Substitutions in a minibinder against an SRPBCC domain-containing protein

The surface this binder covers is a patchwork of helices, loops and a short stretch of strand, with aromatic side chains lying among polar and acidic ones. It belongs to an SRPBCC domain-containing protein from Carboxylicivirga, and the binder is a three-helix design of 64 residues. All structures here are predicted, and each substitution's effect is inferred from the computed interface, not measured.

Target sequence: MKVEAIITQQIFNCSSARIWEAITKVDEMRQWFFNNIPDFKAEPGFETQFMVDAGERQFMHLWRIIEVEKLKLIKYHWSYEDYTGVGFVTFKIEEKETYTTLIVISEGMGSFEPKVPEFSRESCQGGWNYFIKEQLKSYLATS

Starting binder: LSEEEVEYYLEIIRVLAPKLMEAKQKGDKERQRIIKERMKKILRYMIENGNEEARGYLYPVKNQ

Modelled complex:
């Protein structure tokens, strides 16, 4: 079954270089994203994993970086160790004359088990709204 | 929950989220704990009343 991508976007008053740092330097990612990311490199083929406790369920995140265009785009292969399914997440930066837009595109949600509440479209959209529109926005406004 | 009630509770989360980031950057662990506990209580109430978007918020709040 095809499922529409989940698209989350936010305008920032900073350069593409500043946003790139925030989304690719692991010390910064730990501030607004996941605090337990063990390492991160914006290089195709880089892999990392970390456990996230969602209360009733736990999710071992498996990330593999599959595409990088410095200052413009990073694309992840995104899956969970104990769950079937494969997702793709793209962070895309579009710099304009007076502002920069970050666009996060989450694809492949139809491949995940639909009875797991955390995999619902509504839950996934909620998580991206919080990470991007609240935490990253606040982080960049104060850093 | 009605659409109006959902927006009311999410707006409280939107007010608290930047305060949590501020507390984190200042190293104020007690304020972080207080804000997180208030956010979690609201989000759990929303989840228990059928709002799955709130489930997506609870996940990050617990892990920040």
């Amino acid at each position: 079954m095809k499922v529409e991508a989940i698209i989350t976007q936010q305008i920032f008053n900073c350069s593409s270089a500043r946003i790139w740092e925030a989304i690719t330097k692991v010390d910064e990612m730990r501030q607004w994203f996941f605090n337990n990311i063990p390492d991160f490199k914006a290089e195709p083929g880089f892999e990392t994993q970390f456990m996230v406790d969602a209360g009733e369920r736990q999710f071992m995140h498996l990330w593999r970086i599959i595409e990088v265009e410095k200052l413009k785009l990073i694309k992840y292969h995104w899956s969970y160790e104990d769950y079937t399914g494969v997702g793709f997440v793209t962070f895309k930066i579009e710099e304009k004359e007076t502002y920069t837009t970050l666009i996060v595109i989450s694809e492949g949600m139809g491949s995940f088990e639909p009875k797991v509440p955390e995999f619902s479209r509504e839950s996934c959209q909620g998580g991206w709204n919080y990470f991007i529109k609240e935490q990253l926005k606040s982080y960049l406004a104060t850093s | 929950l009605s659409e109006e009630e959902v927006e009311y509770y999410l707006e409280i989360i939107r007010v608290l989220a930047p305060k949590l980031m501020e507390a984190k950057q200042k190293g104020d662990k007690e304020r972080q704990r207080i804000i997180k506990e208030r956010m979690k209580k609201i989000l759990r109430y929303m989840i228990e009343n059928g709002n799955e978007e709130a489930r997506g918020y609870l996940y990050p709040v617990k892990n920040q």

At the outset, binder helix 1 sets Met21 against target Trp32, Gln135, Ser138 and Tyr139. Target Tyr130 meets Met39 from binder helix 2 and Tyr57, Pro60 and Val61 from helix 3, while the binder's last residues, Asn63 and Gln64, hydrogen-bond to the target backbone. Each variant is made from the best design so far, called the parent, and compared with it. Substitutions always refer to the binder.

1. Combining p.Glu53Gln and p.Arg55Ser in helix 3 with the terminal p.Gln64Tyr is predicted to impair binding. In the parent, Glu53 only grazes the target, Arg55 lies against target Pro117, Glu118 and Ser123, and Gln64 hydrogen-bonds to target Tyr130, Gln135 and the backbone of Trp32 and Phe33. Tyrosine may be unable to reproduce that amide's network, but the variant cannot be placed reliably, and no one substitution can be blamed.

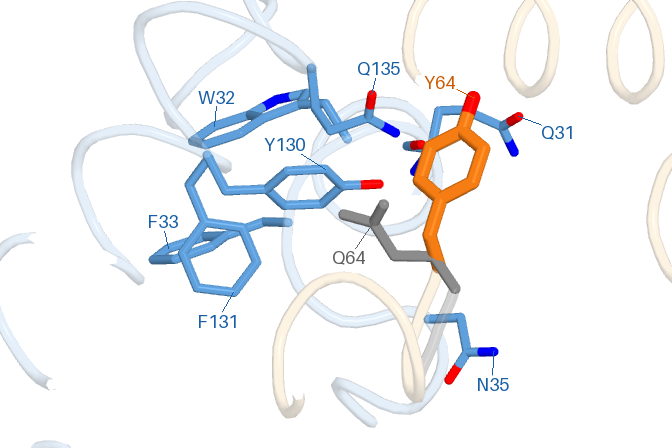
The p.Gln64Tyr site, overlaid on the parent's pose, with the old side chain gray, the new one orange and target residues including Trp32, Phe33, Tyr130 and Gln135 blue. Throughout, dashed lines are the polar contacts of just the one model drawn; a bond that most other predictions lack is treated as absent in the text.

2. The calculation disfavors p.Met21Ala, p.Lys24Arg and p.Tyr57Ile together. The parent's Lys24 hydrogen-bonds to the backbone of target Gln31, and its Tyr57 covers target Gly126 and Tyr130. Alanine removes most of the side chain at position 21 and isoleucine replaces a flat ring at 57, so lost packing is plausible, although the new pose is too uncertain to confirm it.

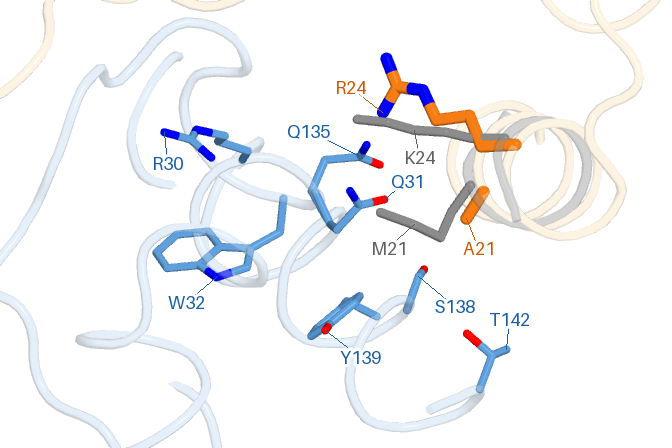
Substitutions p.Met21Ala and p.Lys24Arg, overlaid on the parent's pose, near target Gln31, Trp32 and Tyr139.

3. Pairing p.Pro18Lys in helix 1 with p.Tyr57Phe in helix 3 is predicted to impair binding. Binder Pro18 merely brushes target Ser138, and phenylalanine retains the ring that meets target Gly126 and Tyr130. With no dependable pose, the effects of adding a charge, removing a proline and losing a hydroxyl remain entangled.

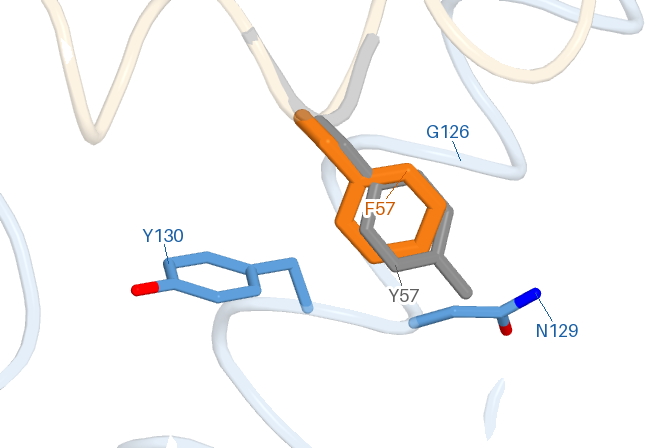
Substitution p.Tyr57Phe, overlaid on the parent's pose, beside target Gly126, Asn129 and Tyr130.

4. On its own, p.Lys24Ile is disfavored by the calculation. The lysine both leans on target Gln31 and donates a hydrogen bond to its backbone, a bond that isoleucine's side chain cannot make. That loss may matter in this parent, though the variant's own contacts are unresolved.

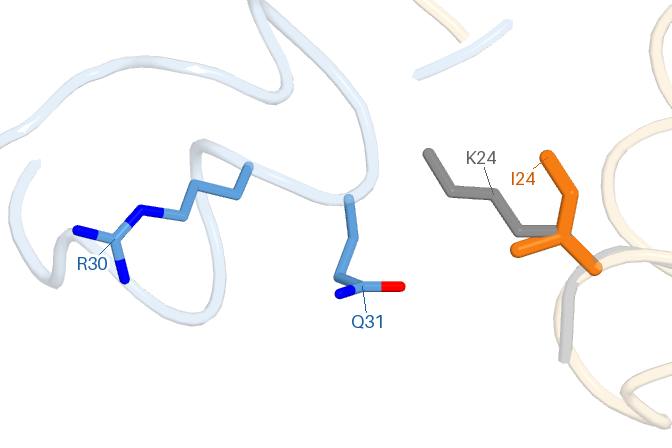
Substitution p.Lys24Ile, overlaid on the parent's pose, beside target Arg30 and Gln31.

5. The single substitution p.Met21Gln is predicted to impair binding. Glutamine has roughly methionine's reach but ends in a polar amide, which is costly to bury without suitable partners. No trustworthy pose emerges, but the result suggests that the patch around target Trp32 and Tyr139 prefers a nonpolar side chain.

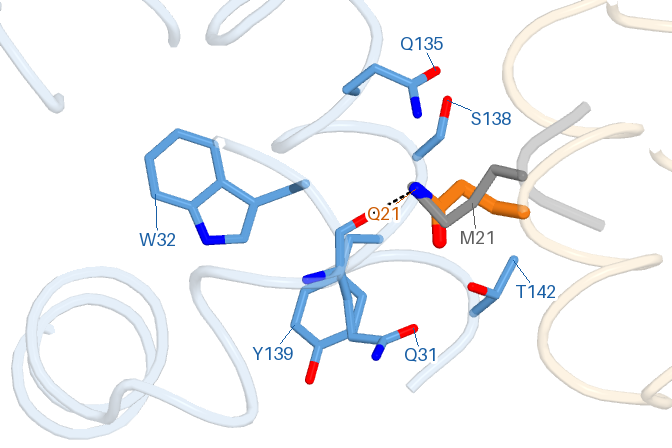
Substitution p.Met21Gln among target Trp32, Gln135, Ser138 and Tyr139.

6. A variant carrying p.Arg14Tyr in helix 1 and p.Arg55Ala in helix 3 is disfavored. The parent's Arg14 rests against target Glu134, and its Arg55 sits near the like charge of target Arg57. Alanine would relieve that repulsion but sacrifice packing around target Pro117 and Glu118. The variant's placement is uncertain, so the cause stays open.

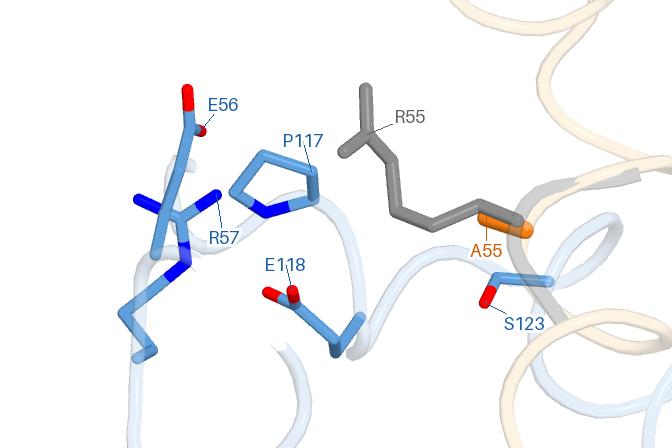
Substitution p.Arg55Ala, overlaid on the parent's pose, near target Arg57, Pro117, Glu118 and Ser123.

7. Together, p.Tyr59Ile and p.Lys62Met in helix 3 are predicted to improve binding, and both enter the parent. Binder Tyr59 contacts target Phe34, Val52, Ala54 and Phe59 and hydrogen-bonds to target His61, whereas Ile59 meets only target Ala54 and Glu118. Binder Met62 settles against target Asp53 and Ala54, which lysine only skims. Binder Asn63 also gains a backbone-to-backbone hydrogen bond with target Asn35, while Gln64 loses its bond to target Tyr130. The helix end may sit more snugly, but the credit belongs to the pair.

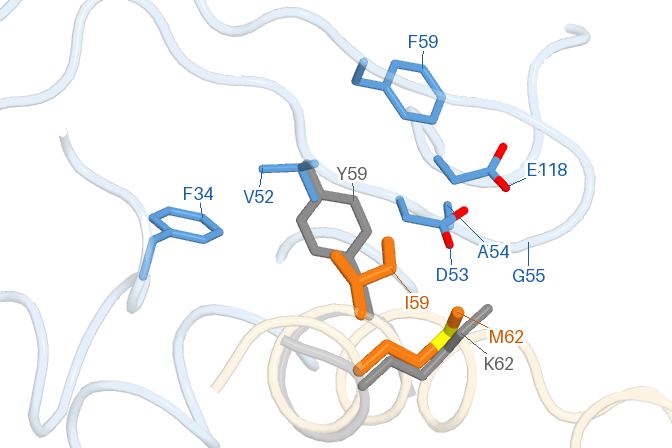
Substitutions p.Tyr59Ile and p.Lys62Met with target Phe34, Val52, Asp53, Ala54 and Glu118.

8. The calculation disfavors p.Met21Phe. Phenylalanine keeps methionine's contacts with target Ser138 and Tyr139 but loses those with Trp32 and Gln135. Farther away, binder Met62 and Asn63 give up contacts, although Gln64 regains its hydrogen bond to target Tyr130. Being nonpolar seems insufficient here: a rigid ring probably fits less well than an aliphatic chain.

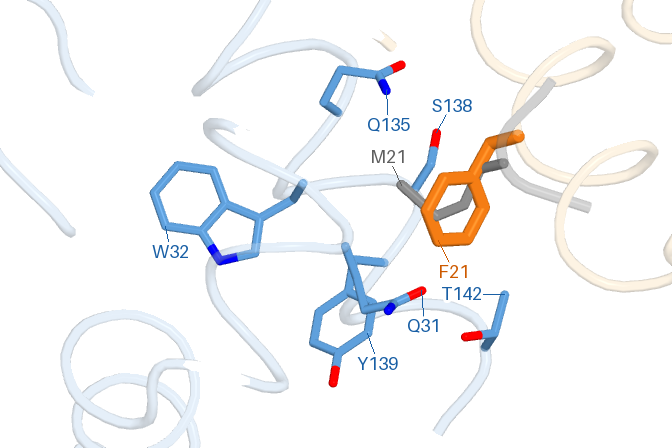
Substitution p.Met21Phe among target Trp32, Gln135, Ser138 and Tyr139.

9. With p.Ile59Gln, binding is predicted to be severely impaired. The parent's isoleucine rests on target Ala54 and Glu118, while the glutamine variant finds no convincing placement. Both isoleucine and the original tyrosine offer substantial nonpolar surface, which this position may need and an amide supplies poorly.

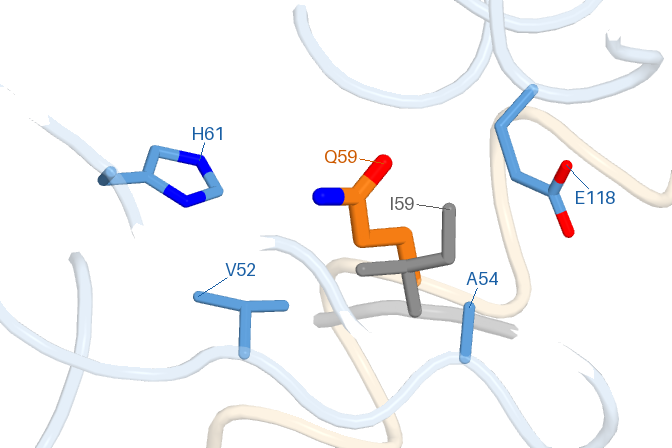
Substitution p.Ile59Gln, overlaid on the parent's pose, near target Val52, Ala54, His61 and Glu118.

10. The pair p.Pro18Thr and p.Arg55Ile is strongly disfavored. Binder Pro18 has little contact to lose, whereas Arg55 stretches along target Pro117, Glu118 and Ser123. Isoleucine has less reach, and both new residues branch close to the backbone, which helices tend to tolerate less well. Either change could be responsible, and there is no reliable pose to consult.

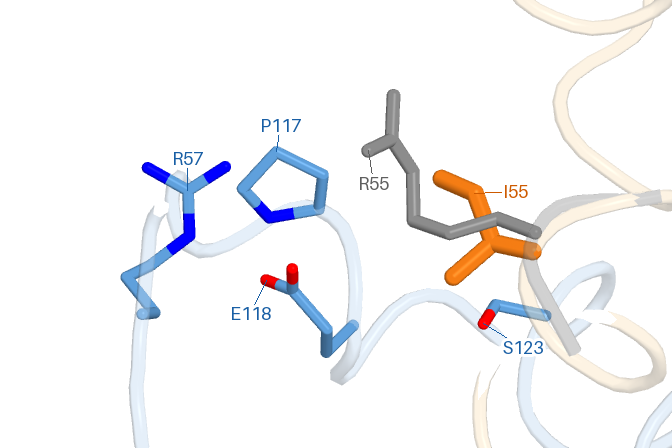
Substitution p.Arg55Ile, overlaid on the parent's pose, near target Arg57, Pro117, Glu118 and Ser123.

11. Introducing p.Ala17His, p.Met21Ile and p.Pro60Tyr is predicted to impair binding greatly. In the parent, Ala17 on helix 1 lightly touches target Tyr130, Glu134 and Gln135, Met21 occupies its patch a turn away, and Pro60 abuts target Tyr130 and Phe131. Large rings at 17 and 60 might crowd the interface, but the pose is unresolved and the three effects cannot be separated.

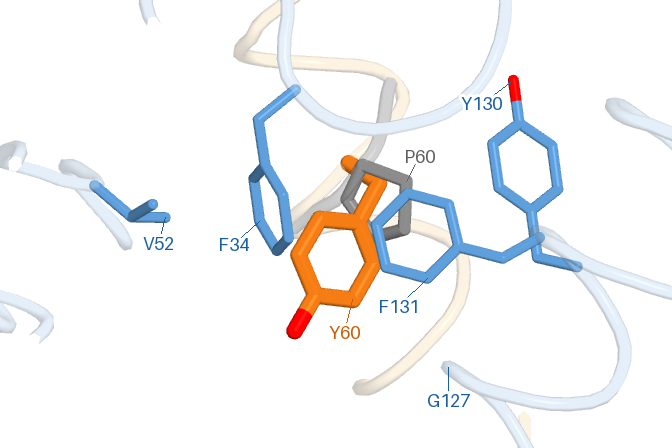
Substitution p.Pro60Tyr with target Phe34, Val52, Tyr130 and Phe131.

12. The calculation strongly favors p.Arg14Ser, which is carried forward. In the parent, Arg14 lies against target Glu134 and forms a salt bridge with it; serine makes a hydrogen bond instead. A short polar side chain may let helix 1 sit more comfortably. Still, binder Met62 and Asn63 lose some interactions, so the contacts do not explain the size of the gain.

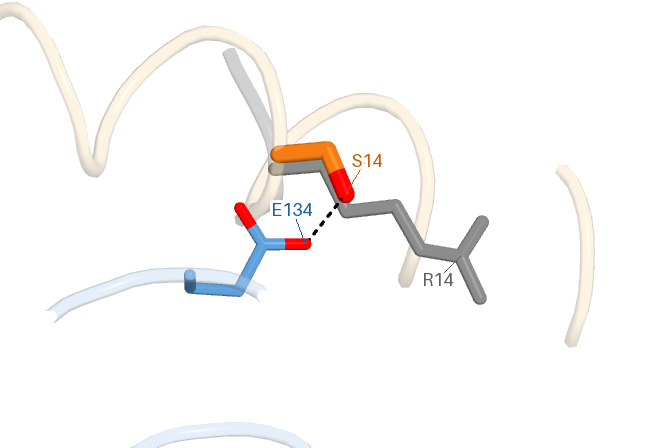
Substitution p.Arg14Ser beside target Glu134.

13. In helix 3, p.Pro60Gly is predicted to improve binding and joins the parent. Glycine scarcely reaches target Tyr130 and Phe131, where proline packs, and binder Ile13 loses contact with target Tyr130. In exchange, binder Met62 returns to target Asp53, and Asn63 recovers its packing on target Val52 and its backbone pairing with target Asn35, replacing another bond to that residue. Removing proline's constraint may free the helix end to settle.

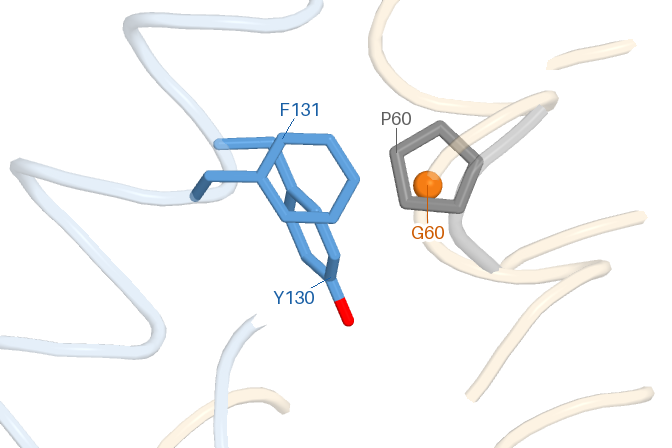
Substitution p.Pro60Gly beside target Tyr130 and Phe131.

14. Three helix 1 substitutions, p.Pro18Ser, p.Met21Ile and p.Lys24Ile, are jointly favored, and all are kept. Binder Ser18 remains peripheral, Ile21 preserves methionine's packing partners, and Ile24 rests on target Gln31 without lysine's hydrogen bond. Binder Asn63 adds packing on target Phe34 and Asp53, while Gln64 shifts a hydrogen bond from the backbone of target Phe33 to that of Gln31 and stops packing against target Tyr130. Both isoleucines appear in earlier disfavored variants, p.Lys24Ile by itself, so the surrounding sequence evidently matters.

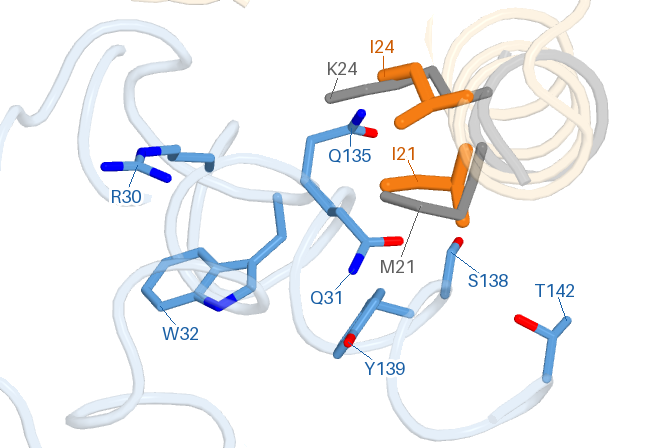
Substitutions p.Met21Ile and p.Lys24Ile with target Gln31, Trp32, Gln135, Ser138 and Tyr139.

15. The substitution p.Ile21Arg is predicted to impair binding. Arginine hydrogen-bonds to target Gln135 and the Gln31 backbone and still touches Ser138 and Tyr139, but it abandons the packing on Trp32 and Gln135. Binder Ile24 and Gln64 also lose their interactions with target Gln31. New hydrogen bonds apparently do not repay the loss of a nonpolar fit.

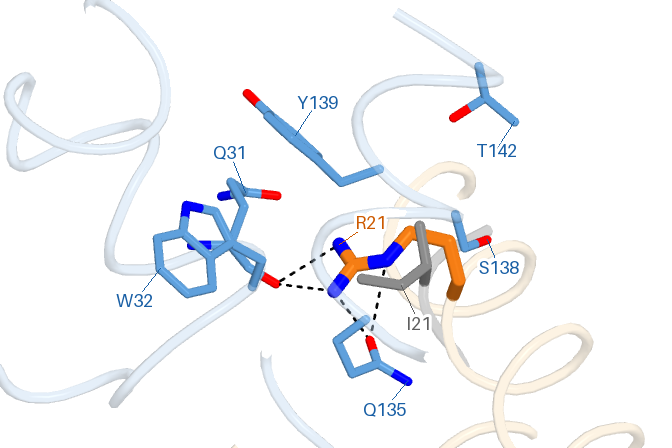
Substitution p.Ile21Arg among target Gln31, Trp32, Gln135, Ser138 and Tyr139.

16. In helix 2, p.Met39Ile leaves predicted binding essentially unchanged, and the parent stands. Methionine reaches target Tyr130, whereas the shorter isoleucine makes no consistent contact, and binder Gln64 loses its bond to the backbone of target Trp32. Both interactions seem dispensable in this setting.

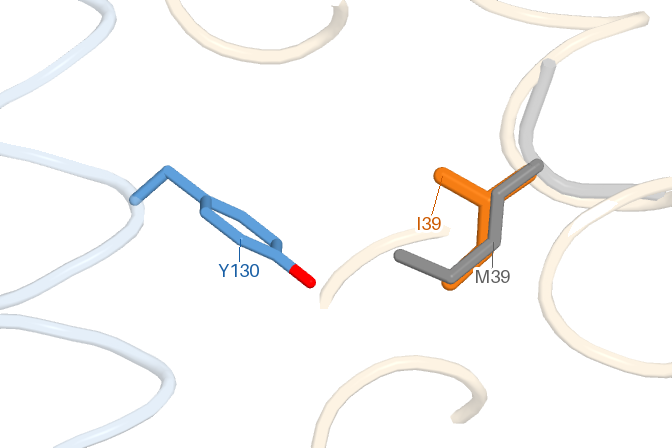
Substitution p.Met39Ile near target Tyr130.

17. Also in helix 2, p.Ile35Leu is neither favored nor disfavored, and it is not adopted. Neither isomer keeps in contact with the target, so a neutral result is chemically reasonable. The bond from binder Gln64 to the backbone of target Trp32 again disappears without evident cost.

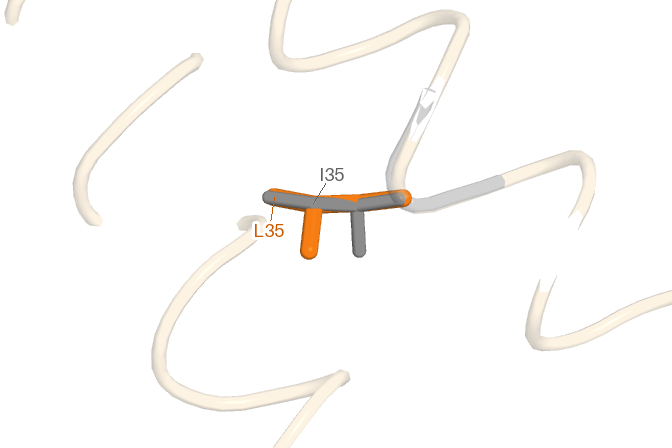
Substitution p.Ile35Leu, with no target residue near enough to draw.

18. Together, p.Ala17Thr, p.Arg55Tyr and p.Asn63Tyr are predicted to impair binding sharply. Binder Thr17 gains packing on target Glu134 and Gln135, and Tyr55 hydrogen-bonds to target Glu118 but leaves Ser123. Binder Tyr63 meets target Phe34, Val52 and Phe131, yet lacks asparagine's hydrogen bonds to target Asn35 and Asp53. Binder Ile21 and Met62 also lose packing, and binder Glu52 approaches the like-charged target Glu122. These costs plausibly outweigh the gains, though no substitution is isolated.

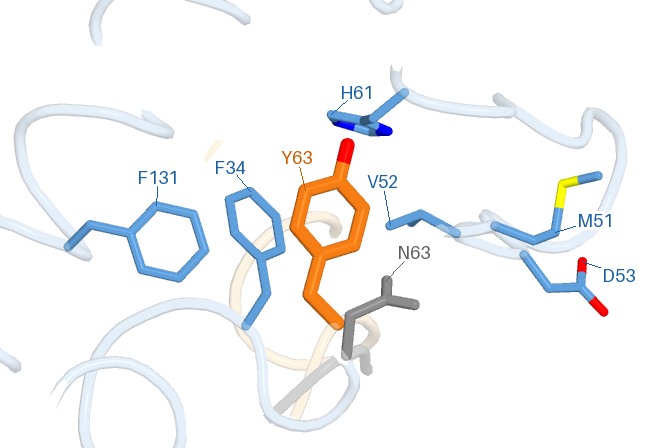
Substitution p.Asn63Tyr with target Phe34, Val52, Asp53 and Phe131.

The best design overall is variant 14, which carries p.Arg14Ser, p.Pro18Ser, p.Met21Ile, p.Lys24Ile, p.Tyr59Ile, p.Pro60Gly and p.Lys62Met. Its interface is modelled with confidence, and it is predicted to bind far better than the starting design.

Final binder: LSEEEVEYYLEIISVLASKLIEAIQKGDKERQRIIKERMKKILRYMIENGNEEARGYLIGVMNQ

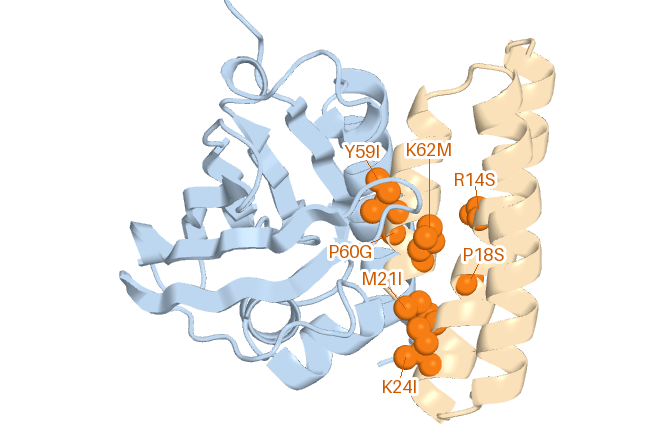
The whole final complex, with the target pale blue, the binder pale orange and side chains that differ from the start as orange spheres.

On binder helix 1, the predictions favor a small hydrogen-bonding serine at 14, facing target Glu134, and an aliphatic methionine or isoleucine at 21, against target Trp32, Gln135, Ser138 and Tyr139. Glutamine, phenylalanine and arginine are each disfavored at 21. Binder Ser18 and Ile24 are supported only as a set with Ile21.

On helix 3, they favor the nonpolar pair Ile59 and Met62 around target Ala54, with glycine in place of proline at 60. Binder Tyr57 and Val61 cover target Tyr130, while the amides of binder Asn63 and Gln64 hydrogen-bond to the target backbone. Glutamine at 59 is best avoided. Every variant replacing binder Arg55, Tyr57, Asn63 or Gln64, or putting a ring at 17 or 60, is also disfavored, though always alongside other substitutions. Overall, the calculation prefers moderately sized nonpolar side chains at 21, 59 and 62, small residues at 14 and 60, and a polar binder tail that can pair with the target's backbone.